Mutating a nanobody against a lipocalin-like protein

The target is a lipocalin-like protein from Marinigracilibium pacificum.

Target sequence: MLKKSYFLIFACLFVFGLASCGNEEVVNSPLIGTKWIESKMVSENCDDPELNEIDDTGCSDGFCQNLTFTQSTIIHEFVENGQATVDDGPGLPYESDGTYIYADGEKFKYKIEGDKLTIYFDSKSEGDACDEYVVFVAEN

Starting nanobody, numbered sequentially along the chain: QVQLVESGGALVQPGGSLRLSCAASGFRSRKYNVRWYRQAPGKEREWVAGMSYIFGFKSYEDSVKGRFTISRDDARNTVYLQMNSLKPEDTAVYYCNVRRKEEYWGQGTQVTVSS

Predicted starting complex, target first:
Amino acid sequence: MLKKSYFLIFACLFVFGLASCGNEEVVNSPLIGTKWIESKMVSENCDDPELNEIDDTGCSDGFCQNLTFTQSTIIHEFVENGQATVDDGPGLPYESDGTYIYADGEKFKYKIEGDKLTIYFDSKSEGDACDEYVVFVAEN
Amino acid sequence: QVQLVESGGALVQPGGSLRLSCAASGFRSRKYNVRWYRQAPGKEREWVAGMSYIFGFKSYEDSVKGRFTISRDDARNTVYLQMNSLKPEDTAVYYCNVRRKEEYWGQGTQVTVSS
């Protein structure tokens, strides 16, 4: 199943209305401390049906991407033939509310179902608009 | 029908700036990871910068951090590399690359940084 870093560590503090009891990072956000490996990209319900696509290559051709969620940033790595390449400095600042990831002035719906993380992208304007999402599998 | 065409390579003096463009056709580049590579004479091709289609993550090789900026214009289906504070060591043929399921390369554009 998804490993949400739910090795629950006990602590008992409330600060500013946040629930803080030993597992603050894990309990307050299921993303914190998790690492995800790209698995599938889907474009569906496109205005032009020929643009519908399922790409389930993931890492099978030696190239993929990983996301790591820290308490406050998303760290990204390209992986090519077993070699991770650099991330972008300290990572991308983010917040989440259990339904959306907020990053770079935008919001992205997401869901975690078992060992899968799905992130949804906004539809494009007319002409090539699709429902697009990427599925990741938990690294563990 | 799939094409990547780089442009904007030129001869510039040290300390100058240059913007490379990579025009994509036959596919929507926003669905792909976009990368810039370079190859100097007698050297292996090396990765320079990348932008993920996931959240638009940008990453840079250490020697270009703070000087180069990758960006994308989805309306023009074009990727850019803004290069500032150019040094003689930046002299190379620069290649645009896109990767997700399949991989596509441009033919390259020459950047020469010399007095």

All structures here are computed, and every statement about binding is a prediction drawn from the modeled interface, not a measurement.

Step 1. Binder Ser59 in CDR2 rests against target Asp87, while Arg100 in CDR3 contacts target Met41 and forms salt bridges with Glu53 and Asp55. What do Ser59→Thr and Arg100→Asn do together? Prediction: The pair is predicted to impair binding, so the starting design stays. Thr59 only grazes Asp87, and Asn100 only grazes Met41. Losing a positive charge beside two carboxylates is a plausible cause, though this step cannot separate the mutations.

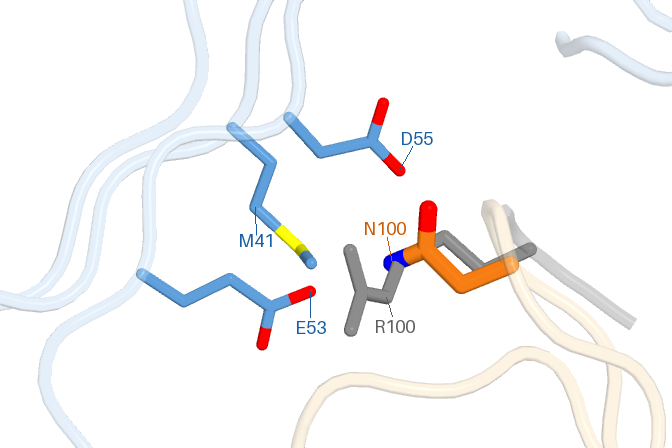
Arg100→Asn with target Met41, Glu53 and Asp55; in close-ups the old side chain is gray, the new one orange and target residues blue. Only one of the repeated predictions is pictured each time, with dashes for its possible hydrogen bonds; the text follows the consensus of the predictions, so the two can differ.

Step 2. In CDR2, binder Ser52 hydrogen-bonds to target Gln65 and touches His76. How does Ser52→Phe fare? Prediction: Binding is predicted to stay about the same, and serine is kept. The ring lies against target Gln65, His76 and Phe78, but the binder shifts, its Asn33 leaves target Phe63 and Phe78, and its Arg35 loses a salt bridge to target Glu80. Gains and losses appear to cancel.

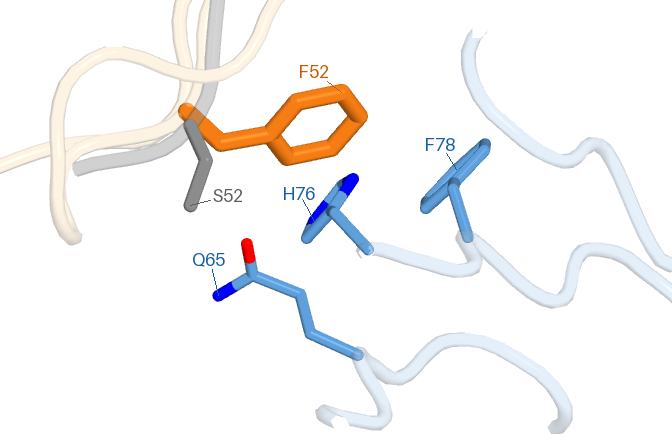
Ser52→Phe with target Gln65, His76 and Phe78.

Step 3. Binder Lys31 in CDR1 touches target Met41, hydrogen-bonds to Ser43 and pairs with Glu132. What if Lys31→Arg is combined with Arg100→Lys, at the position bridging target Glu53 and Asp55? Prediction: The pair is predicted to leave binding essentially unchanged and is not kept. Arg31 retains Met41 and Glu132, while Lys100 pairs with Glu53 and touches Asp55. Both positions remain positive, which may explain the tolerance.

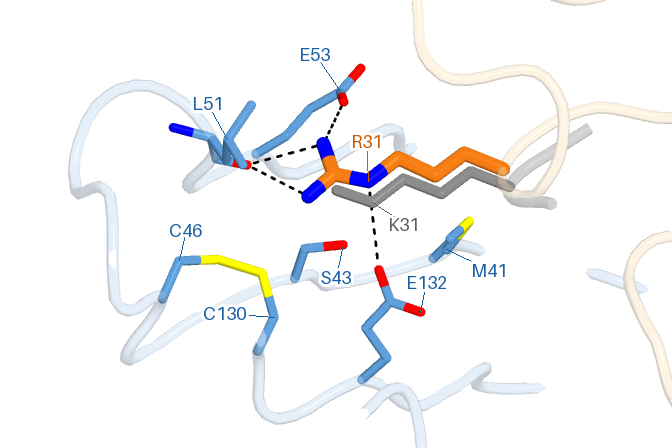
Lys31→Arg with nearby target residues including Met41, Ser43 and Glu132.

Step 4. Binder Phe57 in CDR2 sits against target Leu67, Ile74, His76 and Leu92. What follows from Phe57→Trp? Prediction: Tryptophan is predicted to impair binding and is dropped. Its larger ring lies along target Pro90, Gly91 and Leu92 instead, and the salt bridge from binder Arg35 to target Glu80 disappears. The indole probably does not fit where the phenyl ring sat.

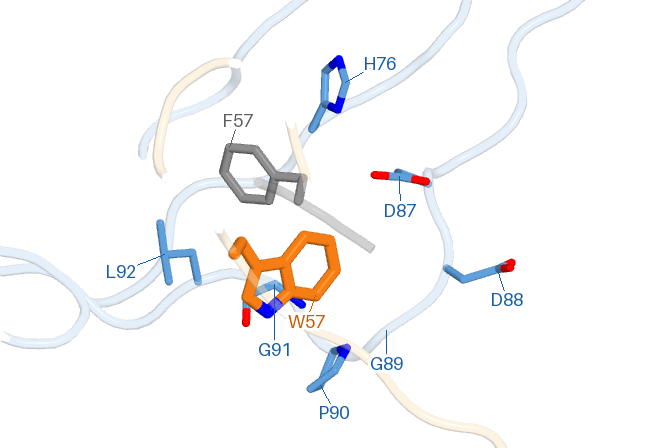
Phe57→Trp with target residues including His76, Pro90, Gly91 and Leu92.

Step 5. Binder Ser52 meets target Gln65 and His76, and Arg100 pairs with target Glu53 and Asp55. What is the effect of Ser52→Leu with Arg100→Ile? Prediction: Together they are predicted to impair binding, and neither is kept. In a shifted pose, Leu52 touches Gln65 and His76 without a hydrogen bond, and Ile100 hardly reaches the two acids. Since position 52 tolerated phenylalanine, the lost charge is the likelier cause.

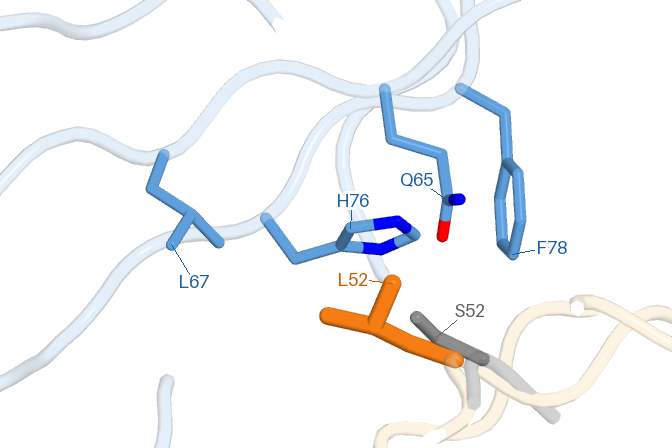
Ser52→Leu with target Gln65, Leu67, His76 and Phe78.

Step 6. Binder Arg30 in CDR1 just brushes target Glu132, while Phe55 in CDR2 nestles among target Ile74, Ile101, Phe108 and Ile119. How do Arg30→Phe and Phe55→Tyr fare? Prediction: This combination is predicted to impair binding and is set aside. The binder moves, Phe30 finds no lasting partner, and Tyr55 keeps only Phe108 and Ile119. A hydroxyl may be unwelcome in so nonpolar a pocket, although either mutation could be responsible.

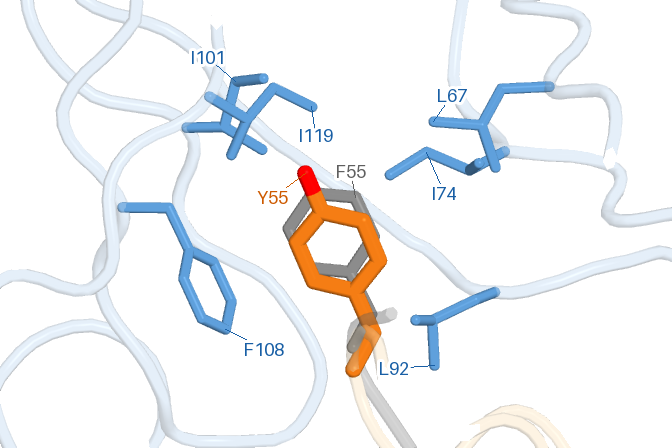
Phe55→Tyr with target residues including Ile74, Ile101, Phe108 and Ile119.

Step 7. What does Ser59→Thr do alone, at the binder position touching target Asp87? Prediction: It is predicted to have little effect on binding, so serine stays. Thr59 still touches Asp87, and the extra methyl group seems tolerated. This points to Arg100→Asn as the main liability in step 1.

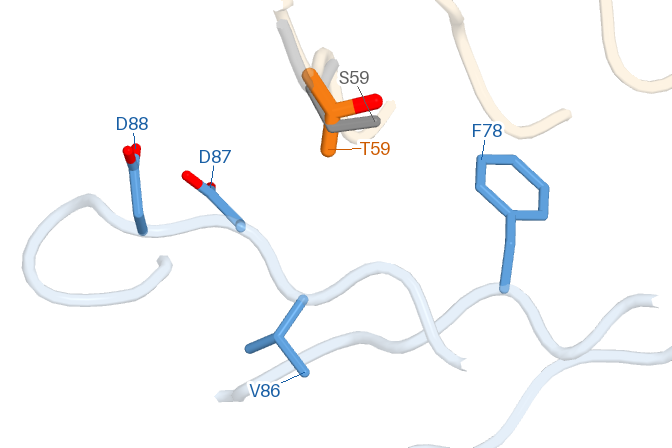
Ser59→Thr with target Phe78, Val86, Asp87 and Asp88.

Step 8. Binder Lys58 in CDR2 makes only glancing contact with target Asp88. What comes of Lys58→Arg? Prediction: No real change in binding is predicted, and lysine remains. Arg58 has no persistent target contact, suggesting that this position contributes little.

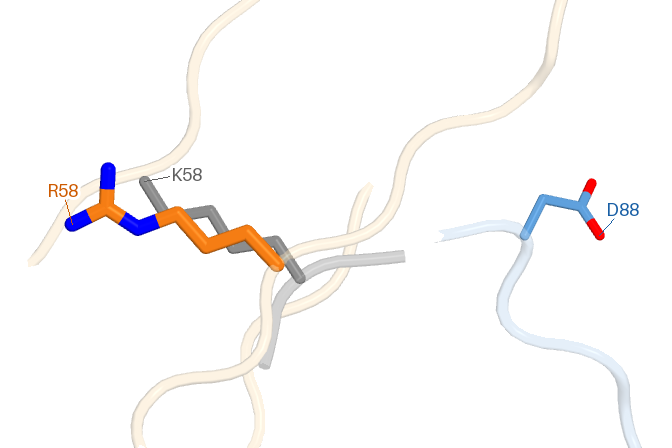
Lys58→Arg with target Asp88.

Step 9. What happens when Phe57→Thr replaces the binder ring that touches target Leu67, Ile74, His76 and Leu92? Prediction: Binding is predicted to hold roughly steady, and the mutation is not adopted. Thr57 barely reaches Leu92, but the binder shifts so that its Arg28 meets target Cys130 and Glu132, and its Arg30 meets target Phe121. These CDR1 contacts may offset the missing ring.

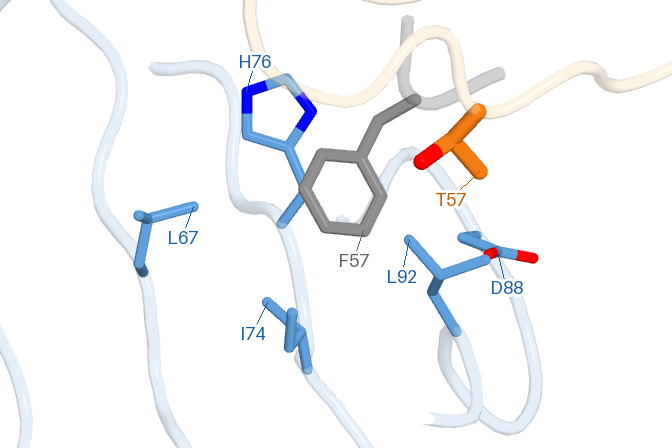
Phe57→Thr with target residues including Leu67, Ile74, His76 and Leu92.

Step 10. Binder Lys31 contacts target Met41, Ser43 and Glu132, and Phe57 covers the patch around target Ile74 and His76. What do Lys31→Leu and Phe57→Leu do? Prediction: They are predicted to leave binding about level, and neither is carried forward. In a shifted pose, Leu31 lies against target Met41, Phe121 and Glu132, and Leu57 against target His76 and Phe78. At least in this pairing, position 31 seems able to trade charge for nonpolar contact.

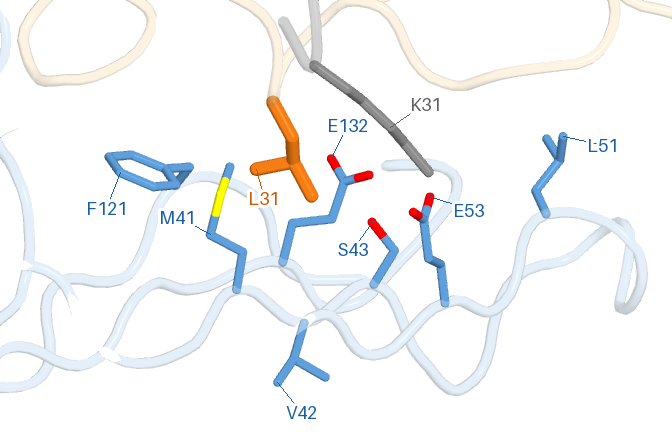
Lys31→Leu with target residues including Met41, Ser43, Phe121 and Glu132.

Step 11. How does Phe57→Ser fare, in place of the binder's aromatic contact with target Leu67, Ile74, His76 and Leu92? Prediction: Serine is predicted to make little difference to binding, so phenylalanine stays. Ser57 only skims target His76, Asp87 and Leu92, while binder Arg28 and Arg30 gain contacts with target Glu132 and Phe121, respectively. Position 57 apparently tolerates shrinking better than growing.

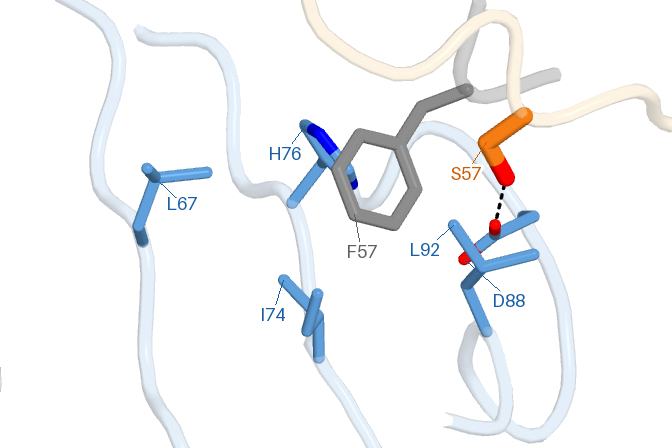
Phe57→Ser with target residues including Leu67, Ile74, His76 and Leu92.

Step 12. Binder Arg28 in CDR1 forms a salt bridge with target Asp128. What is the effect of Arg28→Lys? Prediction: Lysine is predicted to improve binding, and this becomes the best design so far. Lys28 keeps the salt bridge and also lies against target Leu51. Elsewhere, binder Lys31 pairs with target Glu53 and binder Phe55 reaches target Phe121. The slimmer side chain may let the loop settle more closely without giving up its charge.

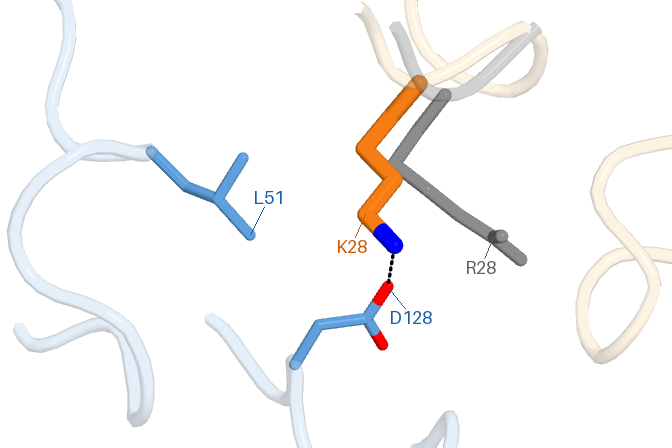
Arg28→Lys with target Leu51 and Asp128.

Step 13. In the best design so far, binder Arg30 hydrogen-bonds to target Ser123 and the Asp128 backbone, and forms salt bridges with Asp128 and Glu132. Binder Glu103 in CDR3 has no stable contact. What do Arg30→Lys and Glu103→Gln do? Prediction: The two are predicted to improve binding, and both are carried forward. Lys30 scarcely touches Asp128, while Gln103 rests on target Phe63. The pose shifts, bringing binder Lys28 to target Glu53 and the Glu50 backbone, and binder Ser29 into a hydrogen bond with target Glu132. Removing a negative charge near an acidic surface may help, as may the rearranged CDR1, but neither mutation can be credited alone.

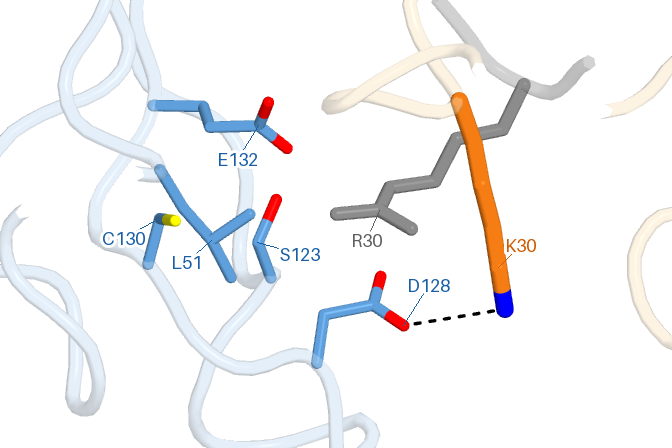
Arg30→Lys with target residues including Ser123, Asp128 and Glu132.

Step 14. Binder Tyr53 in CDR2 hydrogen-bonds to target Glu38 and touches Met41, Phe121 and Val134. Binder Arg100 now pairs with target Glu53 and touches Asp55. What follows from Tyr53→Phe with Arg100→Tyr? Prediction: The combination is predicted to impair binding and is dropped. Phe53 keeps the nonpolar contacts but cannot bond to Glu38, and Tyr100 offers Glu53 a hydrogen bond in place of a salt bridge. Either loss could matter, and the second echoes steps 1 and 5.

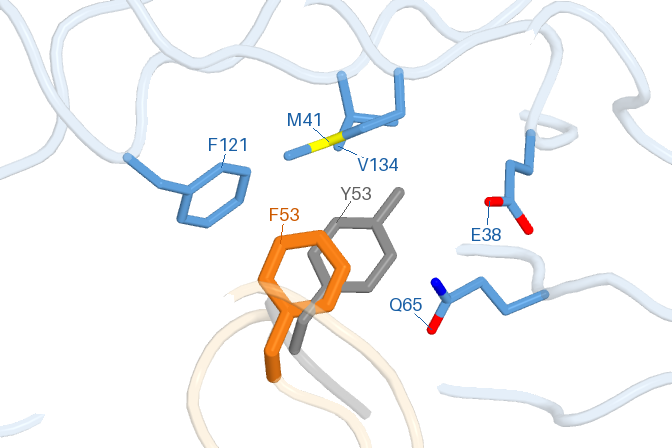
Tyr53→Phe with target residues including Glu38, Met41, Phe121 and Val134.

Step 15. What does Arg100→Lys do alone, where the binder's arginine pairs with target Glu53 and touches Asp55? Prediction: It is predicted to improve binding and is kept. Lys100 touches Asp55 but lacks the salt bridge, while binder Asn33 and Ile54 gain contacts with target Gln65. The local contacts do not explain the gain. The same mutation was part of a neutral pair in step 3, so its benefit may depend on the surrounding sequence.

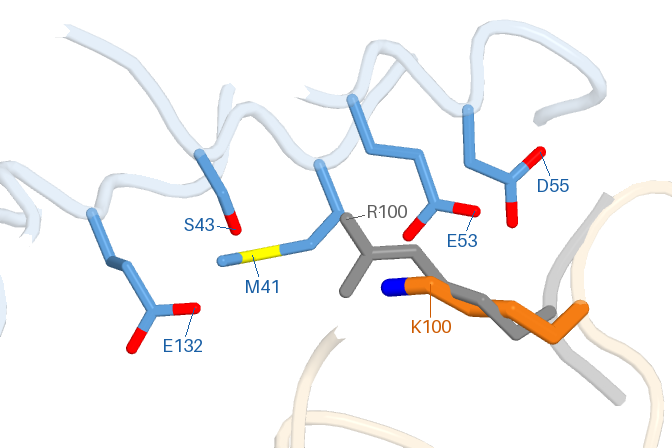
Arg100→Lys with target residues including Met41, Glu53 and Asp55.

The best design overall carries Arg28→Lys, Arg30→Lys, Arg100→Lys and Glu103→Gln. Its interface is modeled with confidence, and it is predicted to bind far better than the start.

Final sequence: QVQLVESGGALVQPGGSLRLSCAASGFKSKKYNVRWYRQAPGKEREWVAGMSYIFGFKSYEDSVKGRFTISRDDARNTVYLQMNSLKPEDTAVYYCNVRKKEQYWGQGTQVTVSS

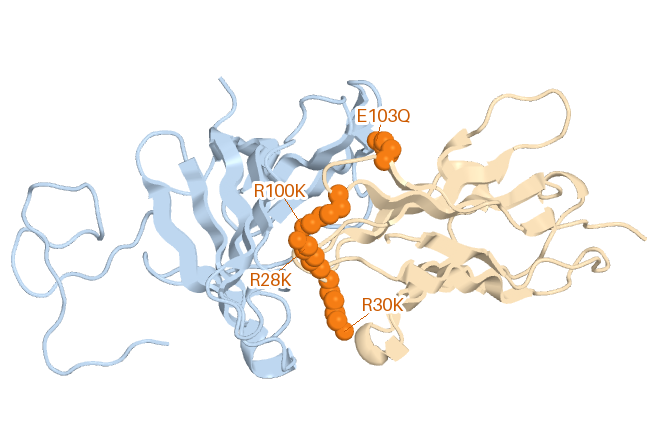
The final complex, with the target pale blue, the binder pale orange and side chains that differ from the start as orange spheres.

For this target, the predictions favor a nonpolar CDR2 core flanked by positive charges. Binder Phe55 fills the pocket of target Ile74, Leu92, Ile101, Phe108 and Ile119. Binder Ile54 covers target Val134 and Phe136, and binder Tyr53 adds a hydrogen bond to target Glu38. Binder Asn33 and Ser52 bond to target Gln65, and binder Arg99 pairs with target Asp61, though positions 33, 54 and 99 were never varied.

Around that core, the predictions favor lysine at binder position 28, near target Glu50, Leu51 and Glu53, and a positive residue at 100, beside target Asp55, with lysine preferred in the final setting. Lys30 and a neutral Gln103 are favored as a pair, while binder positions 31, 52, 58 and 59 show some latitude. The predictions argue against tryptophan at 57, where smaller residues are tolerated. With less certainty, because these came only in pairs, they also argue against an uncharged residue at 100, phenylalanine at 30, adding a hydroxyl at 55 or removing the one at 53.